User: The target is a bacterial stress-response A/B barrel domain-containing protein: MVRIKLILPAPKEIPMIKHIVMFKLKDKNKENIEKVVEALKTLEGNIDVLRSTEIGVNFTESERSYDIVLITEFDNRDALNVYGPHPKHVPVVETVRSLCSVSVVVDYET

The starting nanobody, numbered sequentially along its chain, is: QVQLQESGGGLVQAGGSLRLSCAASGRTFSEYAMAWFRQTPGKEREFVAAISRSGGATLYADSVKGRLTISRGNAKNTVSLQMNVLKPDDTAVYYCAAFLNVFDGADFYWGQGTQVTVSS

Modelled complex:
Amino acid sequence: MVRIKLILPAPKEIPMIKHIVMFKLKDKNKENIEKVVEALKTLEGNIDVLRSTEIGVNFTESERSYDIVLITEFDNRDALNVYGPHPKHVPVVETVRSLCSVSVVVDYET
Amino acid sequence: QVQLQESGGGLVQAGGSLRLSCAASGRTFSEYAMAWFRQTPGKEREFVAAISRSGGATLYADSVKGRLTISRGNAKNTVSLQMNVLKPDDTAVYYCAAFLNVFDGADFYWGQGTQVTVSS
Repeated sequence: MVRIKLILPAPKEIPMIKHIVMFKLKDKNKENIEKVVEALKTLEGNIDVLRSTEIGVNFTESERSYDIVLITEFDNRDALNVYGPHPKHVPVVETVRSLCSVSVVVDYET
Repeated sequence: QVQLQESGGGLVQAGGSLRLSCAASGRTFSEYAMAWFRQTPGKEREFVAAISRSGGATLYADSVKGRLTISRGNAKNTVSLQMNVLKPDDTAVYYCAAFLNVFDGADFYWGQGTQVTVSS
């Protein structure tokens, strides 16, 4: 009799919140892209509740494309919520608002 | 839209305590992270403390950590700042703020402010 070995998935790790923001620049050029990216980089390692950051610059031009993505992770919804008014985050919001015409957000649990 | 009104400011001796309160009216108080900022003449507003909508997370500026405590009562639509061991450097106008979306036209709703003066 052949015994089938059942491989159970590993227990799910601690649930995380993904906060994903995509930006479209008012005036898309290399200098302005760099300014936005540099502002977003100031978030890294400066906000206790912010577990990780990833910043991407779009390379595909199309009508549906955005220019820059910020991908962030938080332990829970309270952490994401308090990130908003954080003193290291607020100046970044101001810079992004000055350079970008649109941002869109998706928040989800992983 | 939310309207915010601070109270509890005043004159206090160094080492003393004050409790600031912020009453919110309008919809959805429980949906906002709340914060306290302060401002002295000639300087930009300075972050003091923030609390998540549920109260499950708090943040403090380093200059106030261990001395000031933010709390909220969602049933009463209030946020409070307990201020202990006050120093002359804590003298400022204190503002309650509700945090909003980045692109809704404002990132905070602001109260009118309440003066705190700490005498030596």

All structures and binding effects here are computed predictions, not measurements.

What happens if the binder takes Ala50 to Asp, Leu59 to Ser and Phe108 to Tyr?

Model: Predicted affinity is far lower, and no reliable pose emerges. In the parent, the best design so far, Ala50 in CDR2 and Phe108 in CDR3 rest on target Pro85, while Leu59 covers target Val82 and His86. Added polarity plausibly suits this largely nonpolar patch poorly, though no single replacement can be blamed.

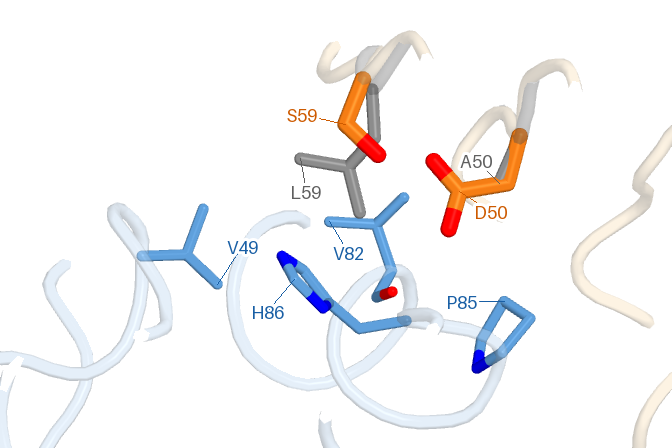
Leu59 to Ser and Ala50 to Asp are overlaid on the parent's pose near target Val82, Pro85 and His86, with old side chains gray, new ones orange and target residues blue. Throughout, dashed lines are the polar contacts of just the one model drawn; only those that persist from model to model count as bonds in the text.

User: What about Ala57 to Glu with Phe99 to Ala?

Model: Predicted affinity is about the same, so the parent stays. Glu57 in CDR2 touches target Asp78 and Val82, as alanine does. In CDR3, Ala99 keeps target Pro85 but gives up Gly84, and binder Ser54 gains a backbone hydrogen bond to Asp78. The effects may be small or may cancel.

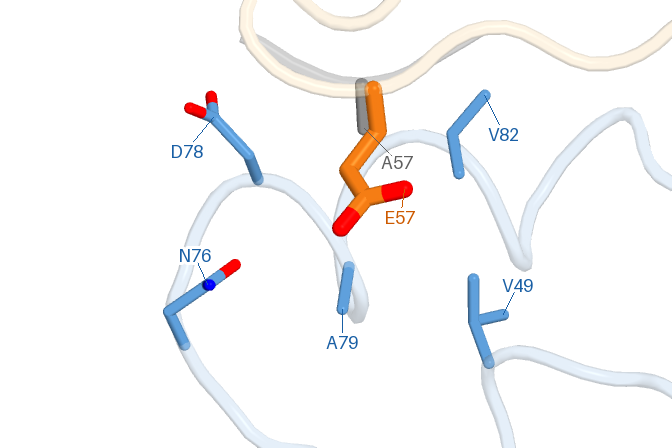
Ala57 to Glu is shown with target Val49, Asp78 and Val82.

User: And Ala50 to Trp with Arg53 to Tyr?

Model: This candidate has much lower predicted affinity and no dependable pose. The parent's Ala50 sits against target Pro85, where tryptophan may not fit. Arg53, also in CDR2, lies against target Asn81 and makes a backbone hydrogen bond to it, so either replacement could be responsible.

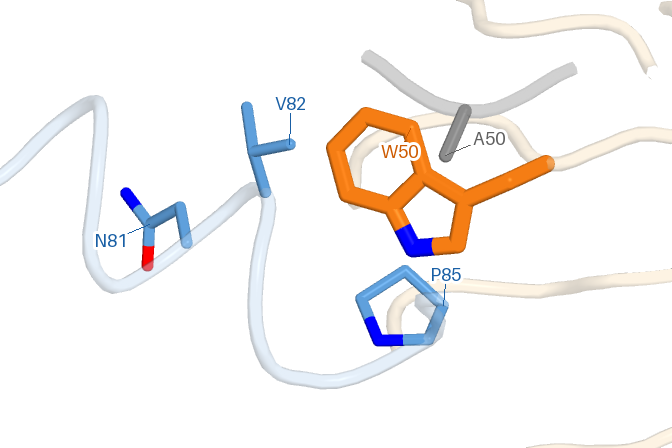
Ala50 to Trp is shown with target Asn81, Val82 and Pro85.

User: How do Leu59 to Ser, Phe99 to Tyr and Phe103 to His fare?

Model: Predicted affinity is far lower, with the placement uncertain. Each makes a hydrophobic contact more polar: Leu59 on target Val82 and His86, Phe99 on Gly84 and Pro85, and CDR3's Phe103 on the strand residues Val102 and Ser103. Ser59 recurs from the first candidate, which makes it a suspect.

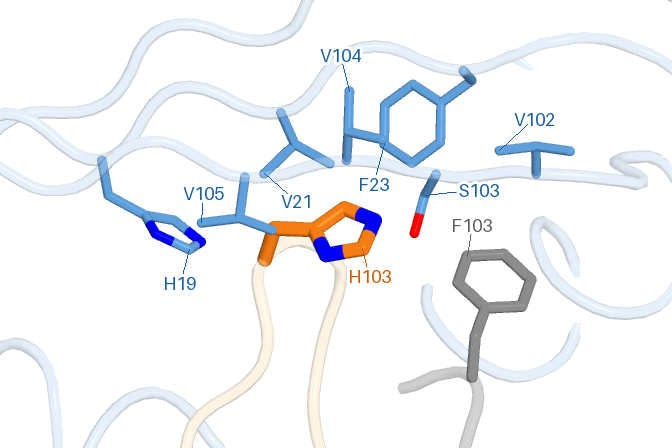
Phe103 to His is overlaid on the parent's pose near target Val102, Ser103 and Val105.

User: What does Asn101 to Glu do?

Model: It leaves predicted affinity essentially unchanged. Asn101 in CDR3 has no lasting contact, and glutamate only grazes target His19 and His89 as the pose shifts. The replacement is not kept.

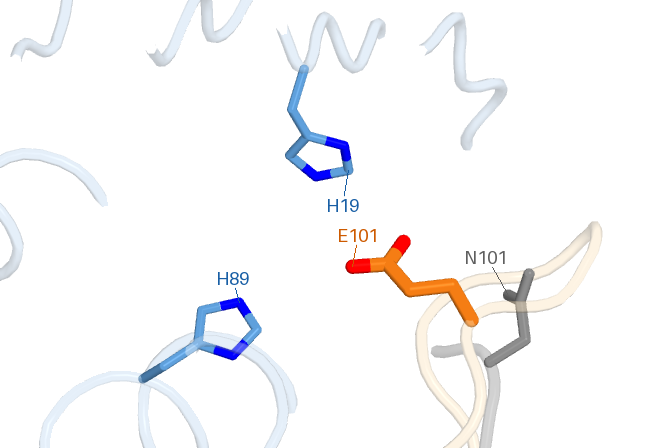
Asn101 to Glu is shown with target His19 and His89.

User: What about Arg53 to Gln, Ala57 to Glu and Asp104 to Phe?

Model: Predicted affinity is higher, and this becomes the parent. Asp104 in CDR3 has no stable partner, whereas phenylalanine lies across target Arg97 and the stretch from Cys100 to Ser103. Gln53 adds a hydrogen bond to target Asn81, and Glu57 keeps alanine's contacts. Burying the ring could explain the gain, but the replacements are not separated here.

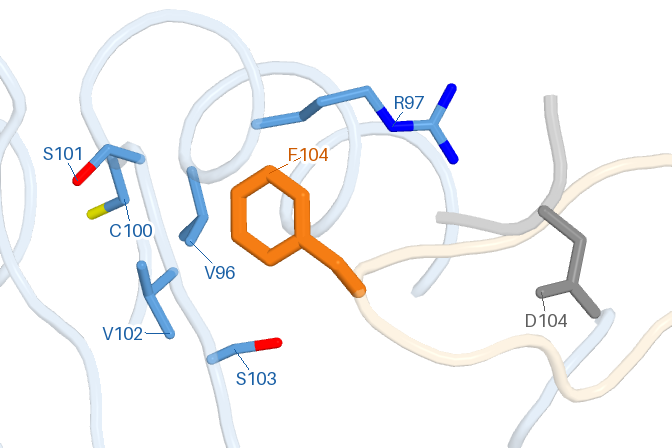
Asp104 to Phe is shown near target Arg97, Cys100 and Val102, with the old binder overlaid on the new pose.

User: And Phe99 to Gln, Phe103 to Leu and Phe104 to Thr?

Model: Together they give far lower predicted affinity and no trustworthy pose. CDR3 loses the rings that meet target Gly84 and Pro85, Ser103, and the surface around Arg97. Removing so much aromatic packing at once is a likely cause.

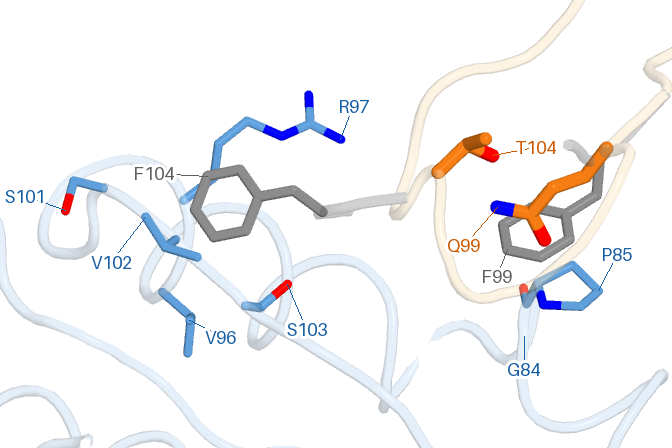
Phe104 to Thr and Phe99 to Gln are overlaid on the parent's pose near target Pro85, Arg97 and Val102.

User: What comes of Ser52 to Ala, Ala106 to Met and Asp107 to Glu?

Model: Predicted affinity is much lower. Ala52 in CDR2 still touches target Asp78 and Asn81 but lacks the hydroxyl that bonds to Asp78. In CDR3, Met106 gains a backbone hydrogen bond to target Arg97, while Glu107 loses aspartate's faint contact with it. The missing hydroxyl is a plausible cause, though not isolated.

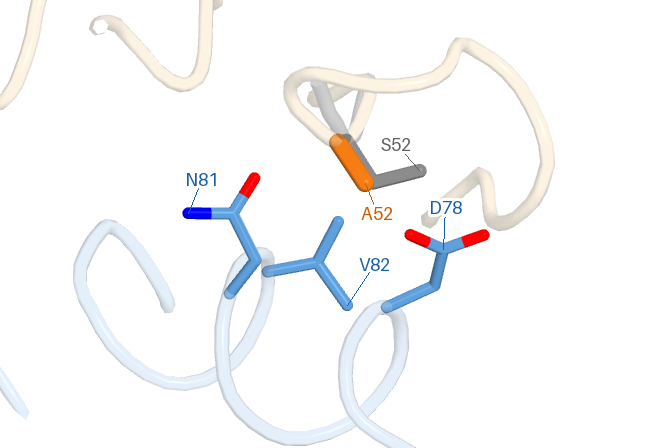
Ser52 to Ala is shown with target Asp78, Asn81 and Val82.

User: What about the reversion Gln53 to Arg alone?

Model: Predicted affinity holds level, and the parent keeps glutamine. Arginine retains the packing and backbone hydrogen bond with target Asn81 but drops the extra bond. Elsewhere, binder Phe104 gains a backbone bond to target Arg97, and Ala106 settles against Val93. Gln53 thus seems unnecessary for the earlier gain, which points toward Phe104.

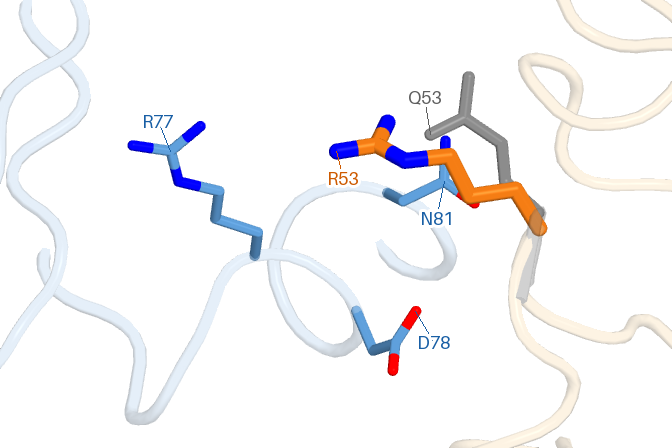
Gln53 to Arg is shown with target Arg77, Asp78 and Asn81.

User: And Leu59 to Ile?

Model: The candidate has higher predicted affinity and takes over as parent. Both side chains lie against target Val82 and His86, so the contacts alone do not explain it. Isoleucine branches closer to the backbone and may fit more snugly.

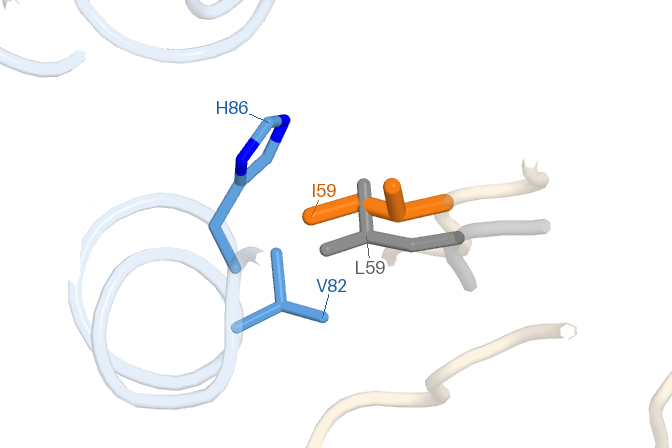
Leu59 to Ile is shown with target Val82 and His86.

User: What does Phe103 to Ala do?

Model: There is no real change in predicted affinity, and phenylalanine stays. In this parent, binder Phe103 no longer holds a consistent target contact, and alanine makes none either, so there is apparently little to lose.

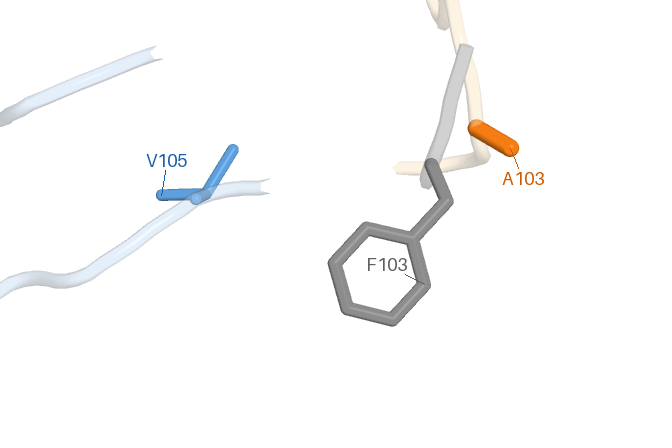
Phe103 to Ala is shown with target Val105.

User: How about Gln53 to Arg with Ala106 to Pro?

Model: Predicted affinity is higher, and both carry forward. Arg53 again gives up the extra bond to target Asn81. Pro106 has no persistent contact, where alanine brushes target Val93 and Arg97, but CDR3 rearranges. Binder Phe103 now meets target Val96 and Arg97, with a backbone hydrogen bond to the latter, while Phe104 leaves Cys100, Val102 and Ser103. Since the reversion alone is neutral in the earlier parent, proline is the likelier contributor, perhaps by restricting the loop's shape.

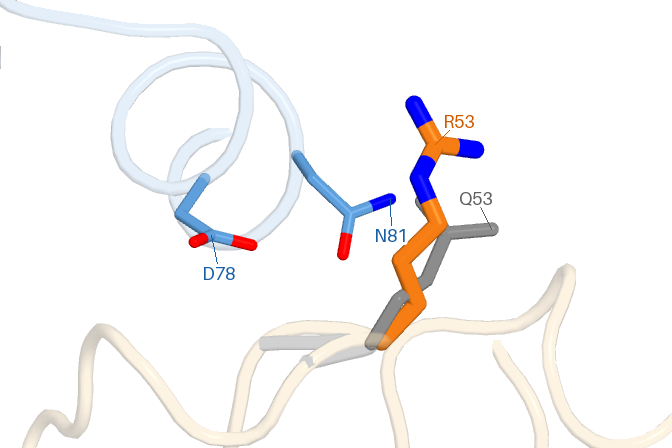
Gln53 to Arg is shown with target Asp78 and Asn81.

User: And Glu57 to Ile with Phe99 to Trp?

Model: The pair gives higher predicted affinity and forms the new parent. Ile57 keeps target Asp78, Ala79 and Val82, adds Val49, and removes a negative charge beside Asp78. Trp99 keeps target Gly84 and Pro85 and reaches His89. Binder Glu31 and Val102 gain backbone hydrogen bonds to target Asn81 and Arg97 respectively, while binder Ser52 trades Asn81 for Val82 and Phe104 leaves Arg97. Broader hydrophobic coverage may be the reason, with neither replacement tested alone.

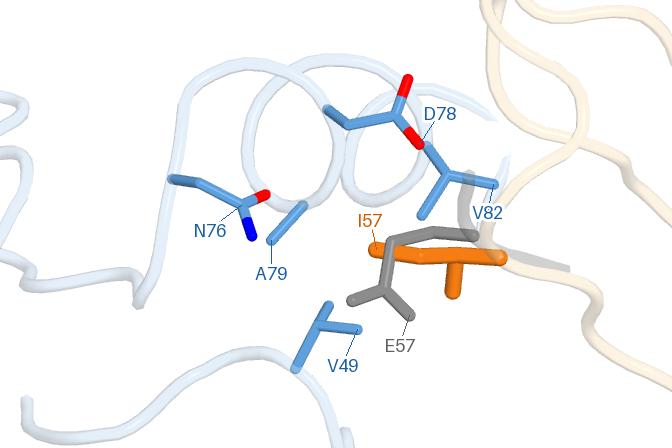
Glu57 to Ile is shown with target Val49, Asp78, Ala79 and Val82.

User: What about Ser54 to Arg with Phe108 to His?

Model: Predicted affinity is far lower. Arg54 touches target Asp78 but, despite its opposite charge, forms no salt bridge and loses serine's hydrogen bonds. His108 gives up phenylalanine's packing on target Pro85 and Val90. Binder Trp99 also loses target His89, and CDR3 loosens around Arg97. New hydrogen bonds to target Asn81 and Gly84 apparently do not compensate.

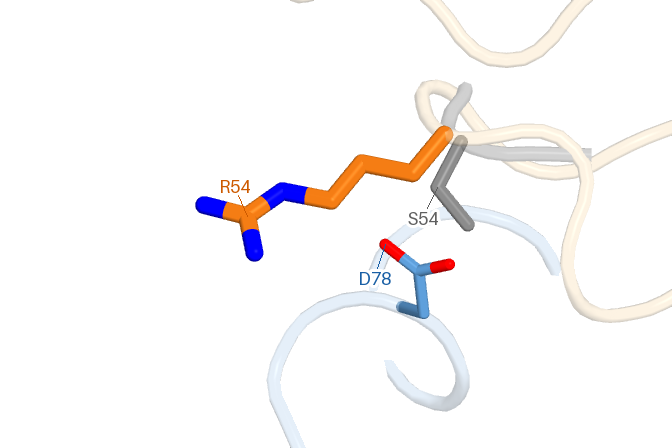
Ser54 to Arg is shown with target Asp78.

User: And Glu31 to Tyr with Ala33 to Leu?

Model: These CDR1 replacements leave predicted affinity much lower, without a credible pose. The parent's Glu31 makes a backbone hydrogen bond to target Asn81, and Ala33 nestles against Asn81 and Pro85. Leucine may crowd that spot, though tyrosine could contribute too.

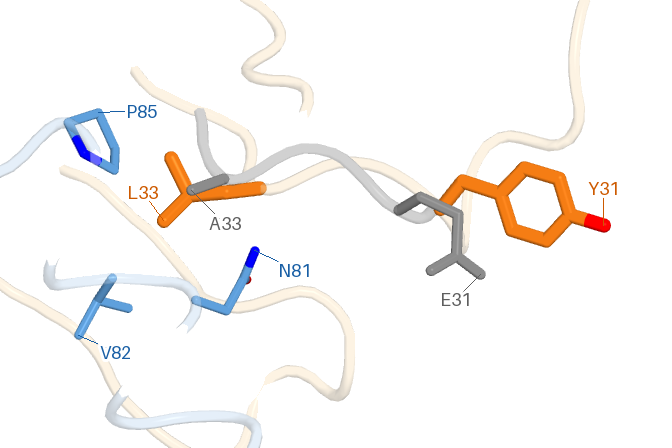
Ala33 to Leu and Glu31 to Tyr are shown with target Asn81, Val82 and Pro85.

User: What does Ser52 to Asn do?

Model: On its own it makes predicted affinity far lower. Asparagine keeps target Val82 but loses both the packing and the hydrogen bond with Asp78. Binder Ser54 also loses its backbone bond to Asp78, and Ile57 leaves target Val49. Alanine lacks the hydrogen bond too, suggesting that this site needs serine's short, well-placed hydroxyl.

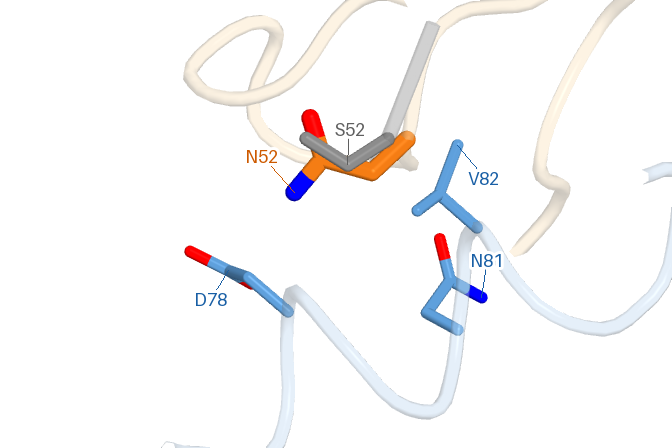
Ser52 to Asn is shown with target Asp78, Asn81 and Val82.

User: And Phe103 to Tyr?

Model: Predicted affinity is about the same, so the parent stands. Tyrosine loses phenylalanine's contacts with target Val96, Arg97, Cys100, Val102 and Ser103, and binder Trp99 loses His89. The backbone bond to Arg97 passes from binder residues 102 and 103 to Pro106, Ala33 gains one to target Asn81, and Asp107 moves away from the like-charged target Glu94. These shifts may offset the losses, but the contacts do not settle it.

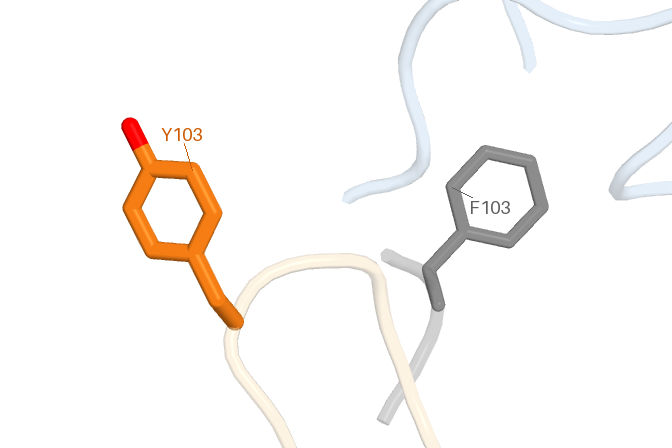
Phe103 to Tyr is shown with the old binder overlaid on the new pose and no target residue near enough to draw.

User: Which design is best overall?

Model: It combines Ala57 to Ile, Leu59 to Ile, Phe99 to Trp, Asp104 to Phe and Ala106 to Pro. Its predicted affinity is far higher than at the start, and its interface is modelled with confidence.

Its sequence is: QVQLQESGGGLVQAGGSLRLSCAASGRTFSEYAMAWFRQTPGKEREFVAAISRSGGITIYADSVKGRLTISRGNAKNTVSLQMNVLKPDDTAVYYCAAWLNVFFGPDFYWGQGTQVTVSS

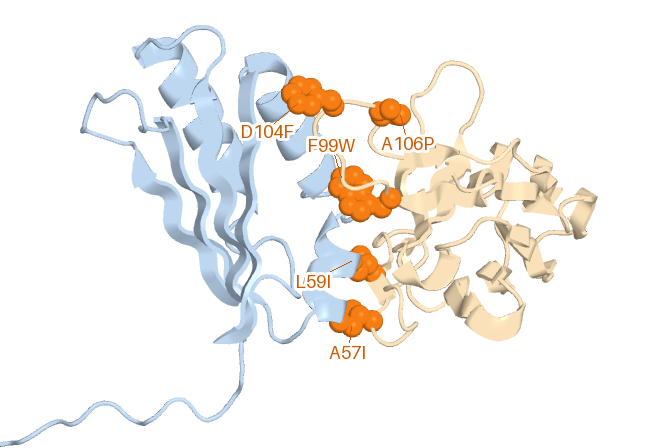
The whole final complex shows the target in pale blue, the binder in pale orange and side chains that differ from the start as orange spheres.

User: What does this target want from a binder?

Model: The predictions favor a compact polar anchor beside hydrophobic packing. Binder Ser52 and Ser54 hydrogen-bond to target Asp78, while position 53 holds Asn81 with arginine or glutamine. Isoleucines at binder 57 and 59 cover target Val82 and its neighbors. Target Pro85 is surrounded by small Ala33 and Ala50 and aromatic Trp99 and Phe108, with framework Phe47 on target Pro87.

CDR3 meets target Arg97 through backbone hydrogen bonds and a salt bridge from Asp107. Phe104 and Pro106 accompany gains, although neither has a steady contact in the final pose, and position 103 tolerates alanine or tyrosine in the parents tested.

The clearest thing to avoid is replacing Ser52. On evidence from combined replacements, the predictions also disfavor larger residues at 33, 50 and 54, more polar ones at 59 and 108, and stripping several aromatic rings from CDR3 at once.